The binder covers a loop-rich surface of the specificity (S) subunit of a bacterial restriction endonuclease, where nonpolar and aromatic side chains lie among charged and polar ones. All structures and outcomes here are a model's predictions, not measurements.

Target: MGEKRVKGFEKSVWKEVRLGEICKITTGKLDANEMVPNGKYRFYTCAKDYFYINKYAFDTEALLISGNGAYVGYVHYYKGKFNAYQRTYVLDSFIENIRFIKHFLDKNLKKRISNEKMEGNTPYIILSTLSEMLIHLPSLTEQNAIAQILDTAYQELKLYEQKLQLLQAQKKTLMQKLLTGEVLTVKK

Starting minibinder: MKKSPETMIQLMDQIKLDQQDYVAKHGKPKPGAPHDRETMIAFLRRNGYSLDDARAIYDEWERRQ

The two are predicted to dock like this:
Amino acid sequence: MGEKRVKGFEKSVWKEVRLGEICKITTGKLDANEMVPNGKYRFYTCAKDYFYINKYAFDTEALLISGNGAYVGYVHYYKGKFNAYQRTYVLDSFIENIRFIKHFLDKNLKKRISNEKMEGNTPYIILSTLSEMLIHLPSLTEQNAIAQILDTAYQELKLYEQKLQLLQAQKKTLMQKLLTGEVLTVKK
Amino acid sequence: MKKSPETMIQLMDQIKLDQQDYVAKHGKPKPGAPHDRETMIAFLRRNGYSLDDARAIYDEWERRQ
């Protein structure tokens, strides 16, 4: 039983490529303060959320990677019209499964940034940090299957995190009311 | 729809980094972009916050620096 299970495992040979060989990497051109309230299109900065703006520079399916700041290496996914901050990297025109690559980057990019840490205290990414990053790839069919599994798991985790935030806010409101004397009494 | 105070603080961090880069290259703050209390509060108000809330957000951001 154990020997056949080991012998029955054919090793999947994953190829190694550079990220710059499988997508186009560029940046936005805008300052971070160019967002507008009620803008029509998404504006990606190096924050964990996006903002809005009235003019787009991209109409594509992309990963957007924070190039500096507290969330350097944070990876967004978006398909549509958007604009980006000058230190936000825009990766598009993928020849591999973009969702698989996002999961790979979510797992591995921050360690790569840490290993390439420049002198001084401000972390940032240069183009070669991304373009020369080694990506381990199975076949495209396997990428699709893996990405679907990981996307499902990610969505479940995101839902639990949202529920936790809601419960923490409810607890904070209740504690404030109870500890400050703002508790409403039940009327008969 | 205005963004949460925490999201705005993240954006203000980016604006500060932009100013630091610009000052390093040009020796002075970038004209027309937020760079001090007055201009940063004006930026927050343009993004939907009342004066009092904008001041509170700026004070919290400054405290974190």

Mutations always refer to the binder. Its first helix spans the site from target Phe51 to Arg87, while its second rests beside target Asn33 and Met35.

## Design 1

What does Thr7Asp + Arg46Ser do to the starting design? It is expected to reduce affinity. Thr7, in helix 1, packs against target Phe51, while Arg46, in helix 2, only grazes target Pro37. The variant has no reliable pose, leaving the cause open.

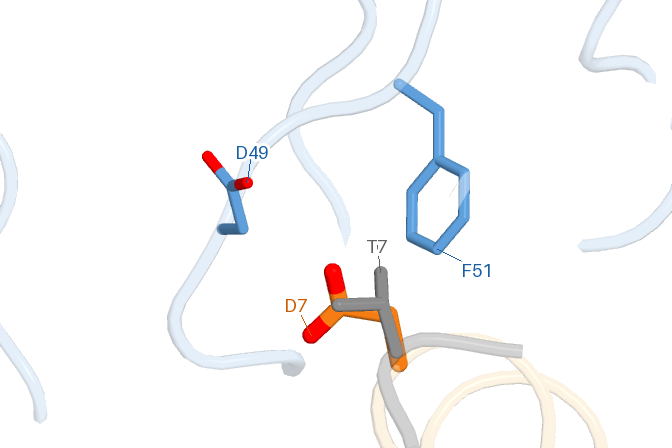
Thr7Asp beside target Asp49 and Phe51, with the old side chain gray, the new orange and target residues blue. The close-ups each come from a single predicted structure, whose polar contacts are dashed; the text goes by what most predictions agree on, which may be fewer bonds.

## Design 2

How does Met1Thr + Gln14Ser + Asp18Arg fare? Predicted binding is reduced, and the pose is uncertain. The backbone of terminal Met1 hydrogen-bonds to target Asn38. In helix 1, Gln14 touches target Cys46, and Asp18 hydrogen-bonds to target Ala32 and Tyr85. Arginine may not fit that polar network.

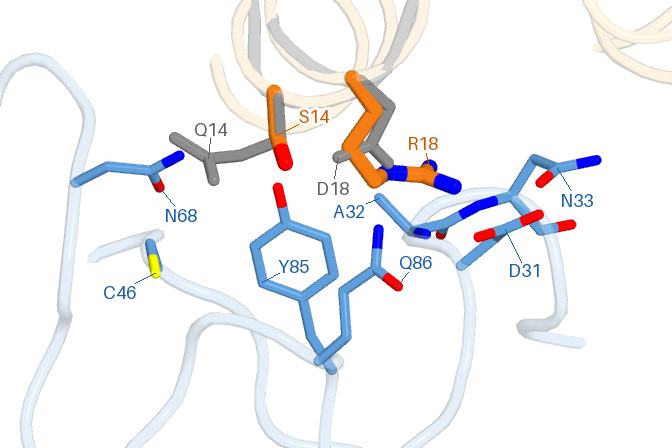
Asp18Arg and Gln14Ser near target Asp31, Cys46 and Tyr85.

## Design 3

What about Gln14Ala + Leu17Gln, both in helix 1? This pair is expected to enhance affinity greatly, and becomes the running best. Ala14 retains the contact with target Cys46 and adds backbone hydrogen bonds to target Asn68 and Tyr85. Where Leu17 scarcely reached, Gln17 meets target Asn68 and Thr122 and hydrogen-bonds to the Gly69 backbone. The helix may be seated better, although Asp18 loses its earlier hydrogen bonds.

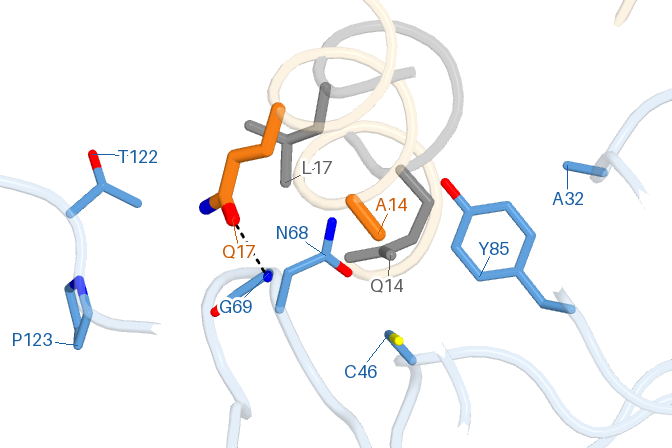
Gln14Ala and Leu17Gln near target Cys46, Asn68, Gly69 and Tyr85.

## Design 4

Does Lys3Leu + Thr7Val change the prediction? It is predicted to impair binding severely, with no dependable pose. Lys3, in the opening loop, forms a salt bridge with target Asp49 and hydrogen-bonds to the Tyr50 backbone. Leucine's side chain can do neither, and valine removes Thr7's hydroxyl beside target Phe51.

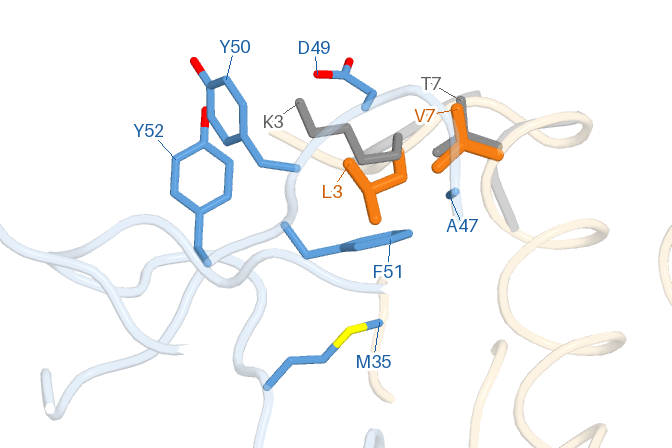
Lys3Leu and Thr7Val near target Asp49, Tyr50 and Phe51.

## Design 5

What follows from Glu6Leu + Asp18Glu + Phe43Ile? The binder is far less likely to bind, by the model, and cannot be placed reliably. Glu6, in helix 1, hardly touches the target. Asp18, however, contacts target Gln86 and Arg87, and Phe43, in helix 2, covers target Ala32, Asn33 and Met35. A longer acid or a missing ring could spoil the fit.

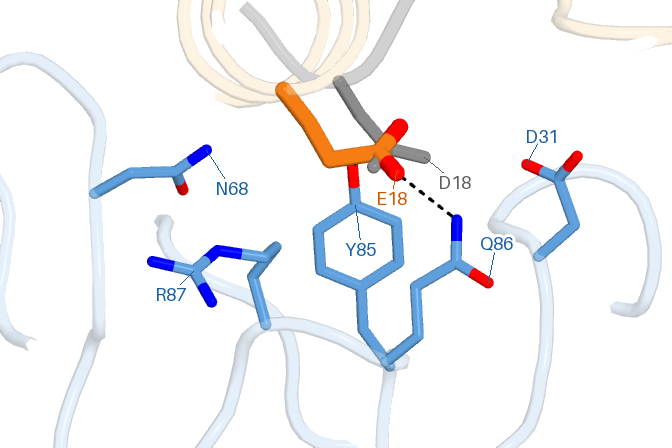
Asp18Glu near target Asp31, Gln86 and Arg87.

## Design 6

How does Lys3Leu + Leu11Met + Gly32Ala compare? Predicted binding is sharply reduced, without a trustworthy pose. Lys3's salt bridge is again removed. Leu11, in helix 1, nestles among target Ala32, Met35, Thr45 and Phe51, where its branched shape may matter. Gly32 hydrogen-bonds through its backbone to target Asn33, from a loop that alanine might strain.

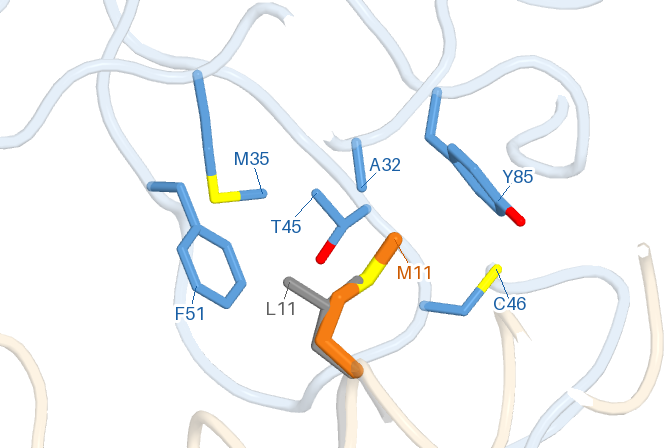
Leu11Met among target Ala32, Met35, Thr45 and Phe51.

## Design 7

What happens with Gln10Ser + Asp18Glu? Expected affinity is greatly reduced, and the pose is unresolved. Gln10, in helix 1, lies against target Ala47, Lys48 and Tyr71 and hydrogen-bonds to the Lys48 backbone. Serine is probably too short for this, while glutamate may overshoot Asp18's partners.

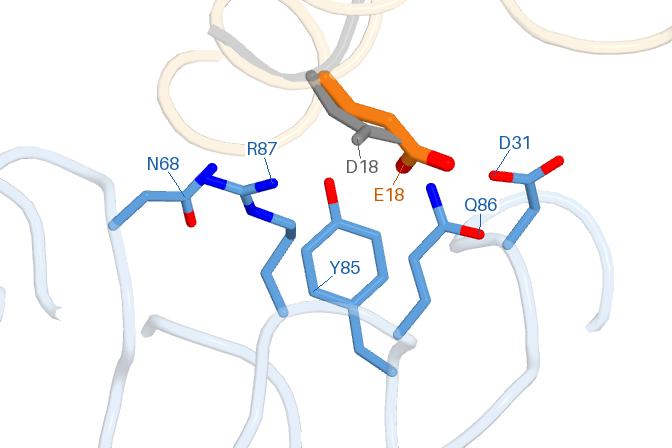
Asp18Glu beside target Tyr85, Gln86 and Arg87.

## Design 8

And Thr7His + Gln10Glu? These are predicted to impair binding strongly, leaving no credible pose. Histidine adds bulk beside target Phe51. Glutamate keeps Gln10's shape but cannot donate a side-chain hydrogen bond, which may be what the backbone of target Lys48 needs.

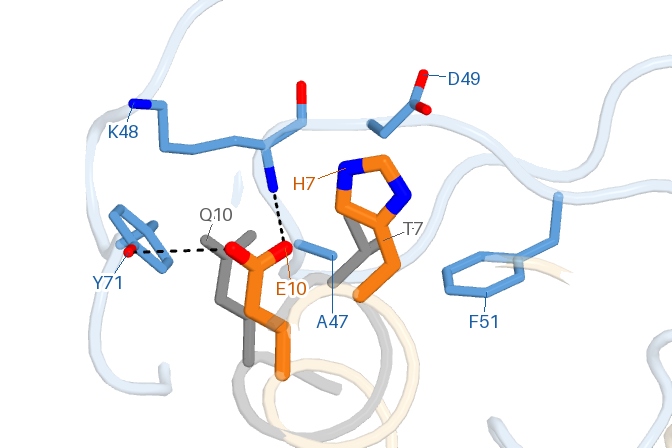
Gln10Glu and Thr7His near target Lys48, Phe51 and Tyr71.

## Design 9

Where does Thr7Val + Phe43Tyr lead? Predicted binding is reduced. Val7 keeps target Phe51 and also touches Asp49, but Tyr43 loses target Ala32 and Met35, retaining only Asn33. The added hydroxyl may displace the ring from this nonpolar patch.

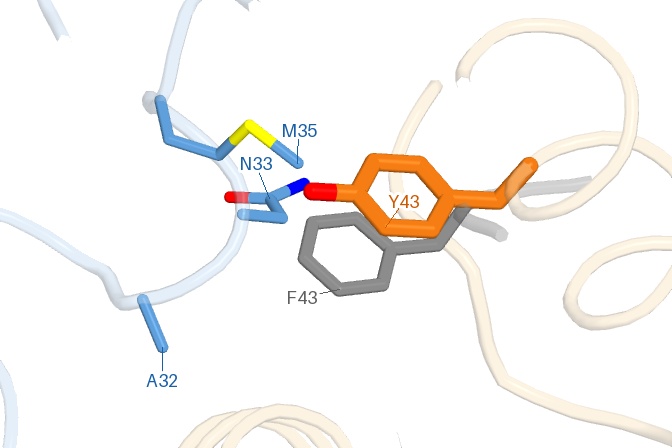
Phe43Tyr beside target Ala32, Asn33 and Met35.

## Design 10

What is the effect of Lys3Gln + Thr7Asp + Ala14Met? The trio is expected to enhance affinity, making it the new running best. Met14 extends alanine's packing on target Cys46 to Thr45, Ala47 and Tyr85. That may outweigh Gln3's loss of the salt bridge and Asp7's like charge near target Asp49. Both residues still touch target Phe51.

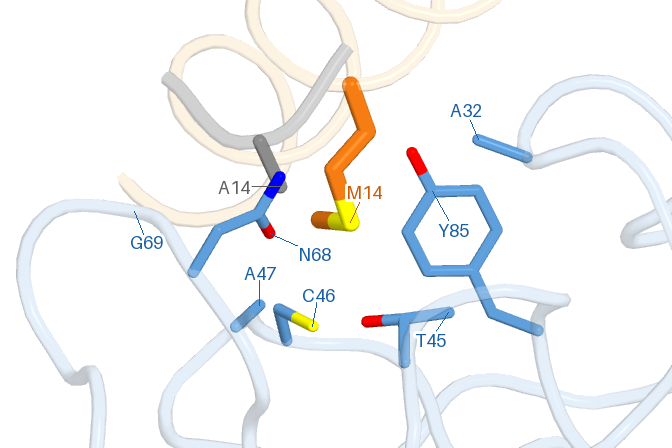
Ala14Met among target Thr45, Cys46, Ala47 and Tyr85.

## Design 11

What does Asp7Pro + Asp18Thr do? It makes the binder much less likely to bind, by the model, with no settled pose. Proline can disturb a helix. Threonine cannot reproduce Asp18's current salt bridge with target Arg87 and may miss its hydrogen bonds to target Ala32, Tyr85 and Gln86.

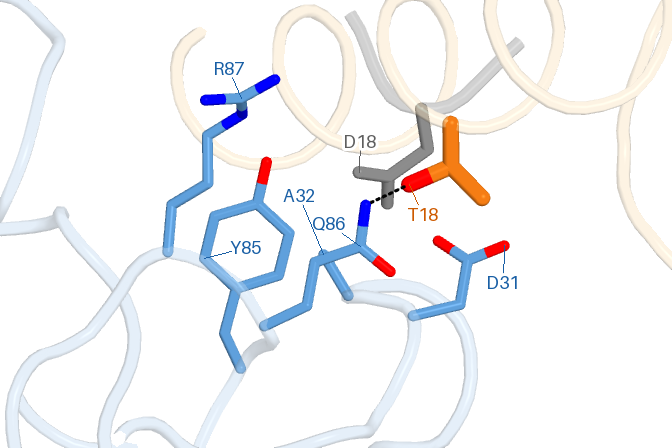
Asp18Thr near target Ala32, Tyr85, Gln86 and Arg87.

## Design 12

How does Gln10Lys + Arg46Ile perform? Predicted binding is heavily reduced, and no reliable pose emerges. Arg46 only brushes target Asn33 and Pro37, so suspicion falls more on replacing Gln10, with its hydrogen bond to the backbone of target Lys48.

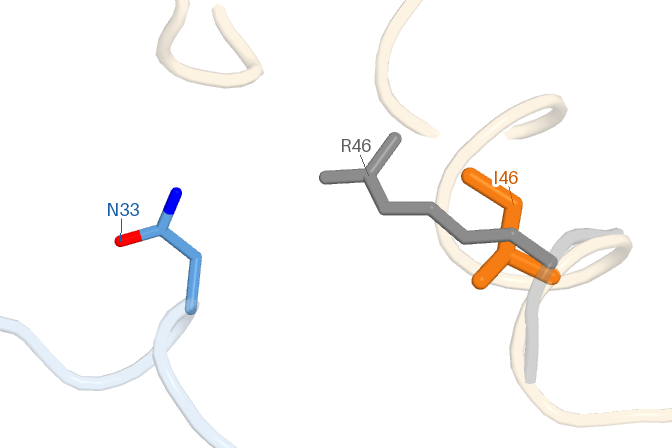
Arg46Ile near target Asn33.

## Design 13

What comes of Gln3Asn + Asn47Asp? Predicted binding is improved, and this becomes the running best. Asn3 still touches target Phe51, while Asp47, in helix 2, largely gives up asparagine's packing on target Met35. These contacts do not explain the gain. It may be indirect, as Met1 now hydrogen-bonds to target Asn38, Gln17 does so to target Asn68, and Arg46 settles against target Pro37.

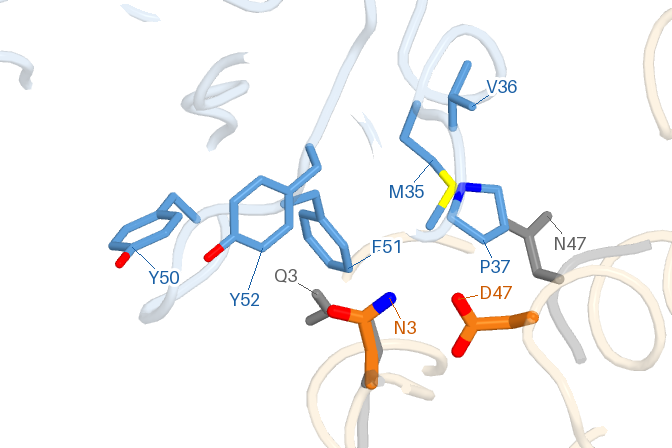
Gln3Asn and Asn47Asp near target Met35, Pro37 and Phe51.

## Design 14

How about Arg46Val + Asp47Trp? The pair is expected to reduce affinity. Trp47 spreads over target Met35, Val36, Pro37, Phe51 and Tyr52, far more than aspartate reaches. Val46 keeps target Pro37 but loses arginine's hydrogen bond to the Met35 backbone, and Met1 releases target Asn38. The extra packing apparently does not compensate.

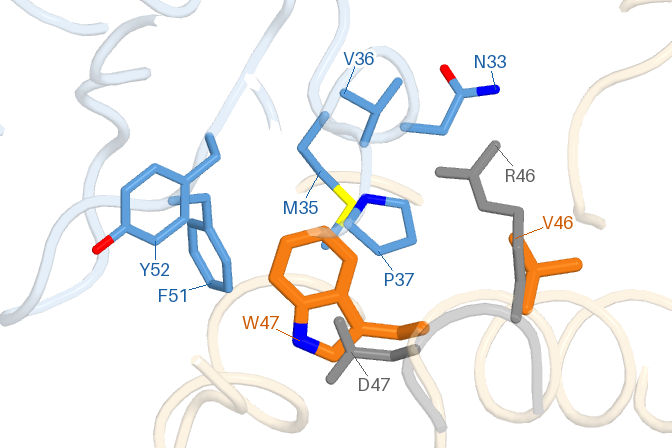
Asp47Trp and Arg46Val near target Met35, Pro37, Phe51 and Tyr52.

## Design 15

What results from Asp7Val + Met14Asp + Arg46Ser? The combination is predicted to impair binding greatly, and its pose is uncertain. Valine removes the like charge near target Asp49, but serine shortens Arg46, and aspartate replaces Met14 against target Cys46, Ala47 and Tyr85. Burying a charge there is probably costly.

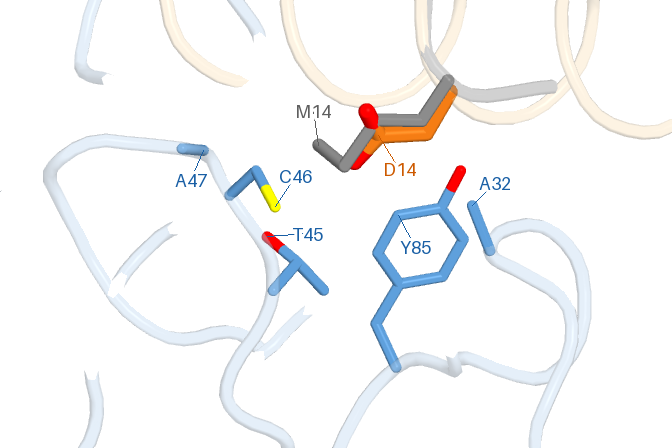
Met14Asp among target Thr45, Cys46, Ala47 and Tyr85.

## Design 16

What does Gln10Lys + Asp47Arg bring? Predicted binding is greatly reduced. Lys10 still touches target Ala47 and Tyr71 and adds Ala70, but loses the hydrogen bond to Lys48. Arg47 hydrogen-bonds to the backbones of target Asn33 and Met35, seemingly displacing Arg46, which loses its contacts with target Met35 and Pro37.

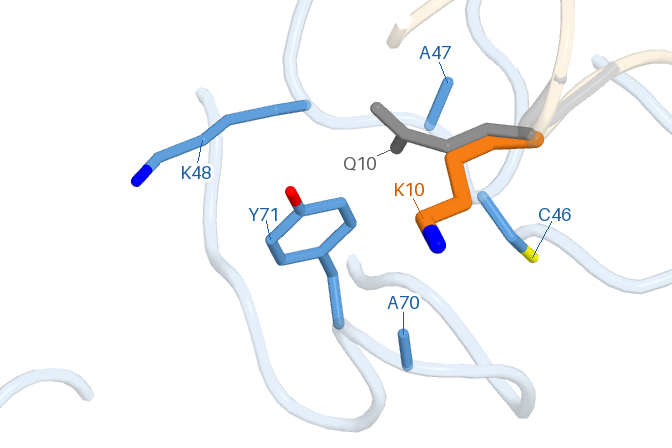
Gln10Lys near target Ala47, Lys48 and Tyr71.

## What the predictions favor

The overall best is design 13, carrying Lys3Asn + Thr7Asp + Gln14Met + Leu17Gln + Asn47Asp. Its interface is modelled confidently, and it is predicted to bind far better than the starting design.

Final minibinder: MKNSPEDMIQLMDMIKQDQQDYVAKHGKPKPGAPHDRETMIAFLRRDGYSLDDARAIYDEWERRQ

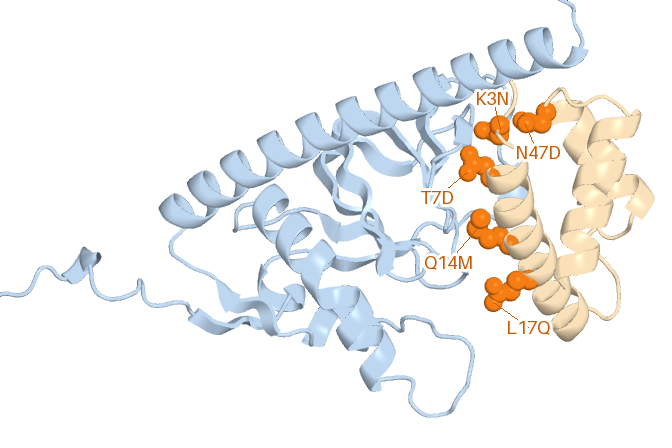
The final complex, with the target pale blue, the binder pale orange and side chains that differ from the start as orange spheres.

Because mutations always come in groups, individual preferences are inferences. The predictions favor a nonpolar core: Leu11 against target Ala32, Met35 and Phe51, Met14 against target Thr45, Cys46, Ala47 and Tyr85, and Phe43 over target Asn33 and Met35.

Around it, they favor polar side chains of the appropriate reach: Gln10 for the backbone of target Lys48, Gln17 for target Asn68, Asp18 for target Tyr85, Gln86 and Arg87, and Arg46 for the backbone of target Met35. Positions 3 and 7 accept polar residues beside target Phe51, even without a salt bridge.

They argue against replacing Gln10, Asp18, Phe43 or Arg46, even conservatively, and against leucine at position 3, proline at 7, serine or aspartate at 14, and bulky residues at 47.